Scientist: A tryptophan sits on a strand at this site on the Pseudoxanthomonas PGDYG domain-containing protein. Our binder is a nanobody, numbered sequentially.

The target: MRATKKPVSVAVEFATEDGTLQTLEGPVRYRAGDALATGVKGERWPIPRETFLASYSPEPGLVAGAPGSYVKQPVEVDAVRMDSAFSVEIEGGMLTGSAGDWLVTAADGSQWIVRDDVFRESYVMQDPLDD

The starting binder: QVQLQESGGGLVQPGGSLRLSCAASGRPDIGDAMGWFRQAPGKGREFVASISGIGGRTDYTDSVKGRFTISRDNAKNTMYLQMNNLKPEDTATYYCARLESDTGATLYGKILHWGQGTQVTVSS

Computed backbone of the complex, before any changes:
Amino acid sequence: MRATKKPVSVAVEFATEDGTLQTLEGPVRYRAGDALATGVKGERWPIPRETFLASYSPEPGLVAGAPGSYVKQPVEVDAVRMDSAFSVEIEGGMLTGSAGDWLVTAADGSQWIVRDDVFRESYVMQDPLDD
Amino acid sequence: QVQLQESGGGLVQPGGSLRLSCAASGRPDIGDAMGWFRQAPGKGREFVASISGIGGRTDYTDSVKGRFTISRDNAKNTMYLQMNNLKPEDTATYYCARLESDTGATLYGKILHWGQGTQVTVSS
Repeated sequence: MRATKKPVSVAVEFATEDGTLQTLEGPVRYRAGDALATGVKGERWPIPRETFLASYSPEPGLVAGAPGSYVKQPVEVDAVRMDSAFSVEIEGGMLTGSAGDWLVTAADGSQWIVRDDVFRESYVMQDPLDD
Repeated sequence: QVQLQESGGGLVQPGGSLRLSCAASGRPDIGDAMGWFRQAPGKGREFVASISGIGGRTDYTDSVKGRFTISRDNAKNTMYLQMNNLKPEDTATYYCARLESDTGATLYGKILHWGQGTQVTVSS
């Protein structure tokens, strides 16, 4: 079945100098040019410049590079809820899942497993009879 | 490039405790989730626990809930697994992994990197 990972907006400003950003999990150093993100609950973290440029897009109306709201690109996947224990071959070996887990497959063939409650929180199913 | 190295495995009696560490090198996006998987002989790698990059959200496979605690220290780029009340069925090679995230709150995603593994053996 087709599903799309729910897009989540982050507020971004860009570092003009090296510095340190306090997170709940400890202080994190950043470099000039890094994106400084603020999540919907006020969480803050830096994103290395190269990673940000590769993965995030401005929301409509925002000029790329300006401070404002950004999203990671939505990822369309095939997702199957498994009725029993299963295994899939991935890079690095065999990955196994339990009954009720979702097997997720990206367009490039990458696969991962998501527990049912997290899948329902994070993904939106498309029409179940439509491919 | 980011590389992961586990440590802290060993031999322990049933009921005992171990603390695993997973150190990441380089400049990882701390918004990515990290997780622990384990592989018993003759089986595939199964999910054990995950922690979000930001906000401290966690998830555990049912058989370890209440016994294992995952945590991370973003200043050290290190994730931990505190394993208490260990049982023979916990015997496995434990692998850490980085999981692609969208905003730091995600617990699952494409596996970006695997560690080398550390052996945990629980026997009397």

Colleague: That is target W45, against binder I30 and I54. All structures and binding effects here are computed, not measured. Each step builds on the best design so far, the reference.

Scientist: Would you expect G53Y, in CDR2, to help engage the target?

Colleague: No, predicted engagement is about the same. Glycine grazes target E25, while tyrosine rests against W45, apparently without benefit.

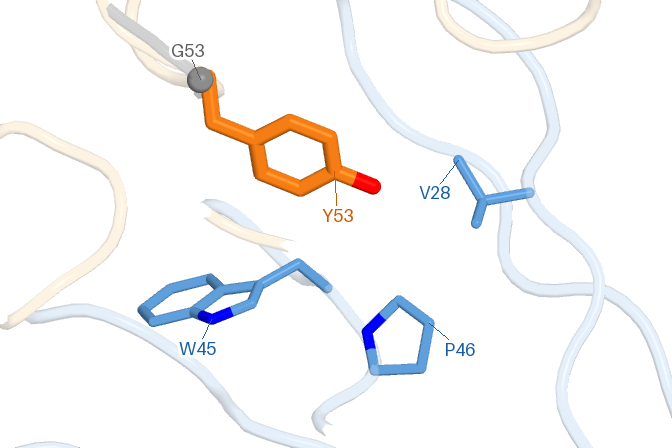
G53Y, old residue gray and new orange, with target V28, W45 and P46 in blue. Dashes in these pictures mark polar contacts in a single prediction; the text goes by what most predictions agree on, which may be fewer bonds.

Scientist: Where does K110W, in CDR3, stand?

Colleague: Behind the reference in predicted binding. Tryptophan keeps target W112 and reaches V75, but loses S110 and the salt bridge to D108.

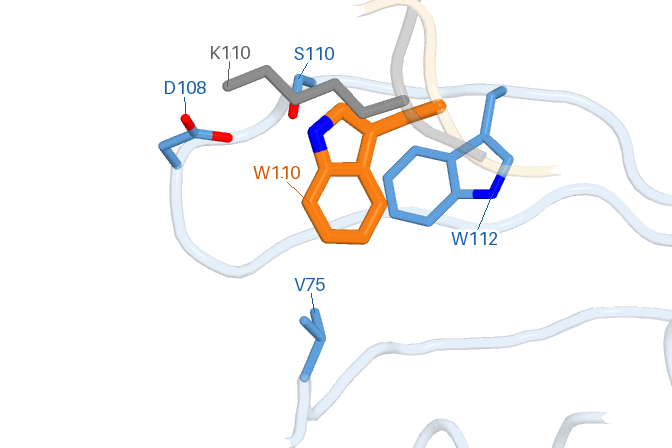
K110W with target V75, D108, S110 and W112.

Scientist: Is L107M with Y108F, both in CDR3, worth pursuing?

Colleague: Not for binding, which is modelled as unchanged. Methionine brushes target R115, where leucine has no steady partner. Phenylalanine loosens tyrosine's packing against target V114, R115 and V118.

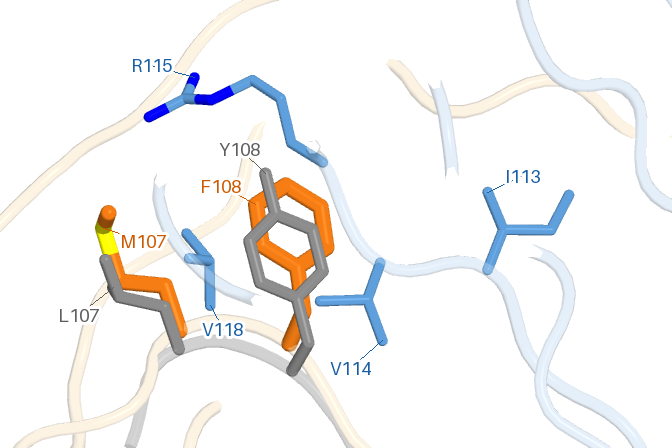
L107M and Y108F with target I113, V114, R115 and V118.

Scientist: Before I order K110T, does it hurt?

Colleague: Yes, predicted binding suffers. Threonine retains only target W112. Both replacements lose the D108 salt bridge and S110 contact, suggesting that lysine's charge and reach matter.

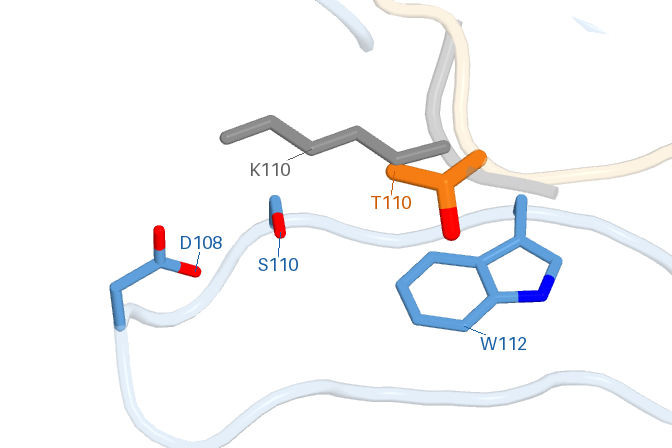
K110T with target D108, S110 and W112.

Scientist: Should G55K in CDR2 with G109F in CDR3 help?

Colleague: No, they are expected to hinder engagement. Position 55 trades a backbone hydrogen bond to target E25 for a glancing touch on E43. Phenylalanine, like glycine, skims target W112, adding little at I113. Either swap could be responsible.

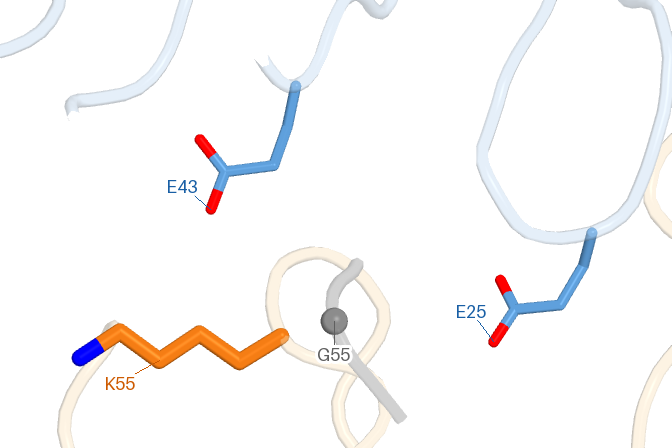
G55K with target E25 and E43.

Scientist: How does Y108N compare?

Colleague: It is predicted to be ahead, and becomes the reference. Tyrosine lies against target V114, R115 and V118. Asparagine keeps V118 and hydrogen-bonds to S122 and Y123, while its backbone bonds to K5. A compact amide may suit these polar partners. Binder D29 also gains a hydrogen bond to target W45.

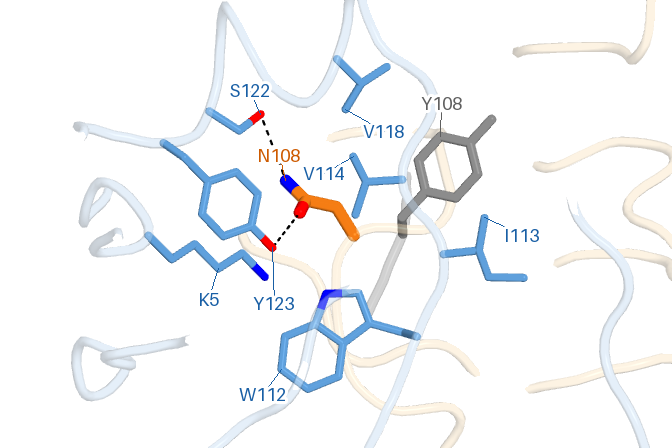
Y108N with target K5, V118, S122 and Y123.

Scientist: Is G31N, in CDR1, worth pursuing together with N108S?

Colleague: No, modelled binding is worse. Binder N31 sits more firmly on target W45 than glycine does, but serine loses position 108's hydrogen bonds, perhaps being too short. Binder D29 loses contacts too.

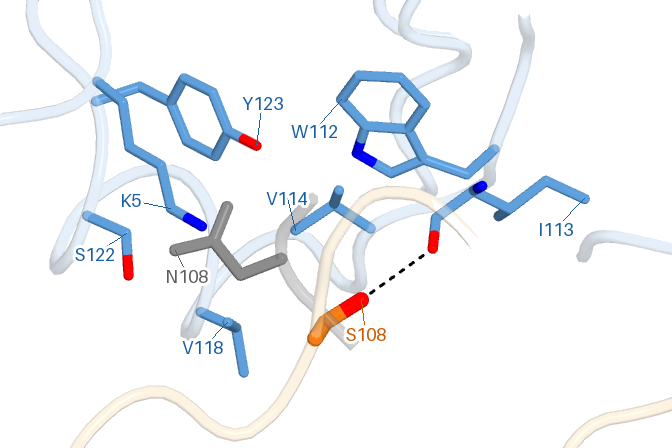
N108S with target K5, V118, S122 and Y123.

Scientist: Would D29V in CDR1, with S101I and L107A in CDR3, hurt?

Colleague: Yes, severely in the prediction, and no reliable pose emerges. Binder D29 hydrogen-bonds to target W45 and Y56, which valine's side chain cannot do, whereas binder S101 and L107 make only light contacts. That makes D29V a suspect, though untested alone.

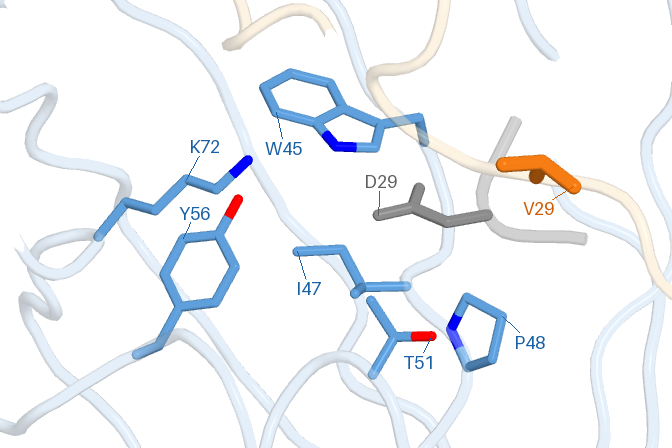
D29V with target W45, I47 and Y56.

Scientist: Would you expect help from R27Y in CDR1, with E100W and D102K in CDR3?

Colleague: No, predicted engagement is far worse, and the binder cannot be placed confidently. Tyrosine cannot replace arginine's salt bridge to target D34. The other swaps remove acids, one near target K5 and K72, one against V8. Disturbed charge pairing is plausible.

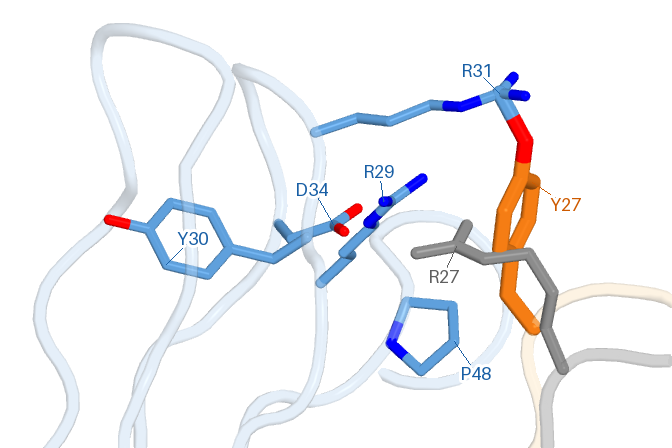
R27Y with target R31, D34 and P48.

Scientist: Where does G109L stand?

Colleague: Behind the reference, as modelled. Glycine grazes target K5 and W112. Leucine settles against I113, but neighbouring binder N108 loses hydrogen bonds to target K5 and S122. Bulk here may displace the loop.

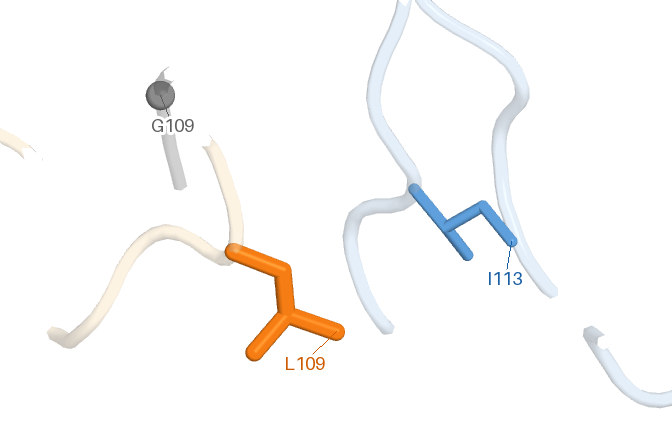
G109L with target I113, the old binder overlaid on the new pose.

Scientist: Is N108H worth pursuing?

Colleague: Not for binding, which is predicted to stay level, so asparagine remains. Histidine keeps target V118 but none of the hydrogen bonds, so those bonds alone cannot explain this position's preferences.

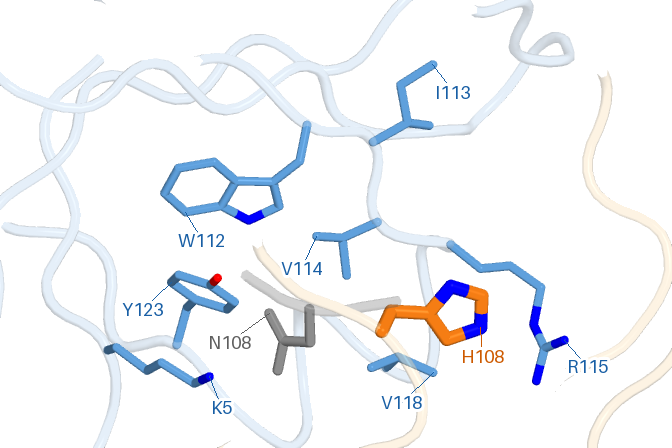
N108H with target K5, V118 and Y123.

Scientist: Before I order D29F with R57K, in CDR2, do they hurt?

Colleague: Yes, computed binding weakens. Phenylalanine finds no lasting partner, giving up target W45, Y56 and I47. Arginine sits near target K41, a like charge, while lysine brushes E121. Aspartate's loss is again a possible cause.

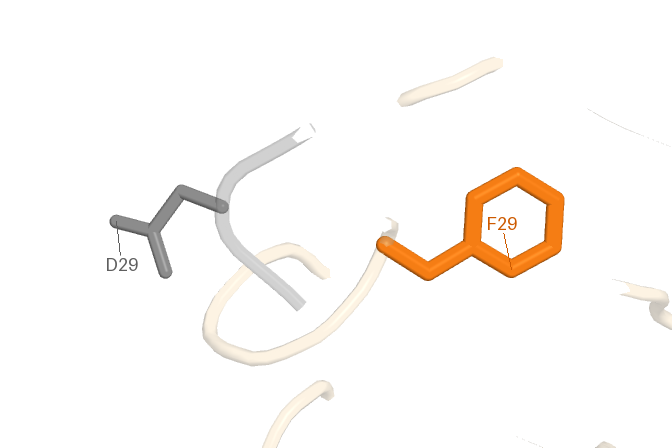
D29F, with the old binder overlaid on the new pose and no target residue close enough to draw.

Scientist: Should G55N, with T103G and L107P in CDR3, help?

Colleague: Yes, they are predicted to help, and all three join the reference. Asparagine adds target E43 to light contacts with L24 and E25. Position 103 loses its faint touch on target V8, and proline skims V114 and V118 instead of I113 and V114. These contacts explain little, though glycine and proline may reshape the loop.

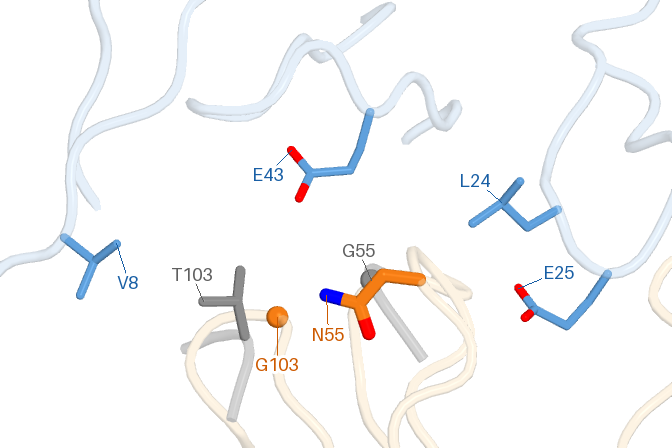
G55N and T103G with target V8, L24, E25 and E43.

Scientist: Where does N55G with N108Y stand?

Colleague: Far behind in predicted binding. Glycine grazes only target L24. Tyrosine returns to target V114, R115 and V118, abandoning hydrogen bonds to K5, S122 and Y123. That agrees with the earlier Y108N step, though both reversals may contribute.

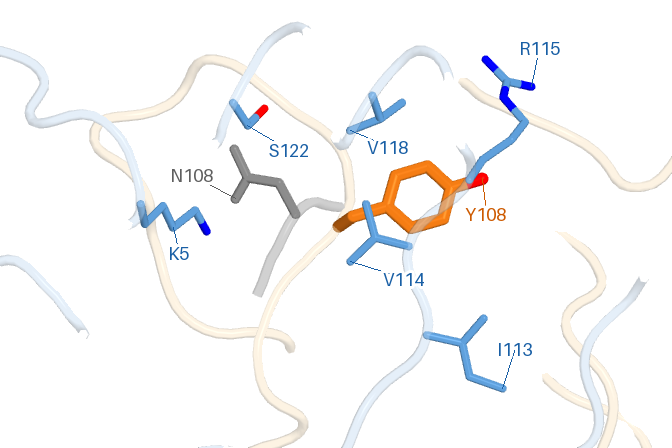
N108Y with target K5, V114, R115, V118 and S122.

Scientist: Is G31S worth pursuing with I111M, in CDR3?

Colleague: Yes, modelled binding improves, and both are kept. Serine nestles against target W45, which glycine only brushes. Methionine eases off target L95 and grazes I113. Neither swap can take sole credit.

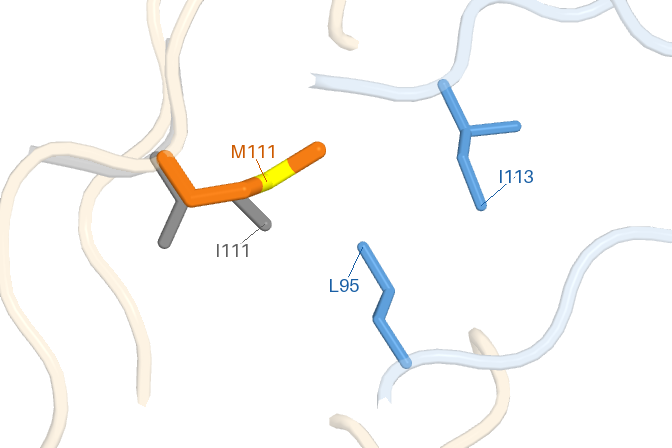
I111M with target L95 and I113.

Scientist: Which design is best overall?

Colleague: The one carrying G31S, G55N, T103G, L107P, Y108N and I111M, predicted to bind far better than the start: QVQLQESGGGLVQPGGSLRLSCAASGRPDISDAMGWFRQAPGKGREFVASISGINGRTDYTDSVKGRFTISRDNAKNTMYLQMNNLKPEDTATYYCARLESDGGATPNGKMLHWGQGTQVTVSS

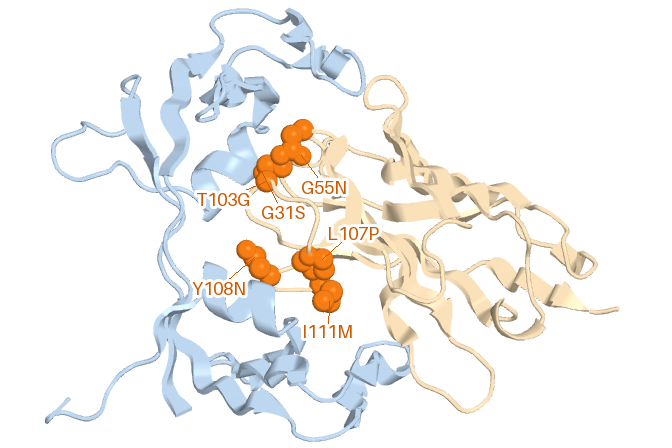
The final complex, target pale blue and binder pale orange, with changed side chains as orange spheres.

Scientist: What does this target want from a binder?

Colleague: The predictions favor binder I30, S31 and I54 gathered around target W45, and framework aromatics F37 and W114 against target L95 and I90. Binder R45, N74 and A75 add backbone hydrogen bonds. Complementary charges pair binder R27, D32, D59 and D102 with target D34, K72, R115 and K5, respectively.

Single swaps favor asparagine at binder position 108, with histidine comparable, glycine at 109, and lysine at 110, although its salt bridge is absent from the final model. They argue against bulk at 109 and uncharged replacements at 110. Less directly, combined swaps warn against hydrophobic replacements for binder D29 and against disturbing the charge pairs.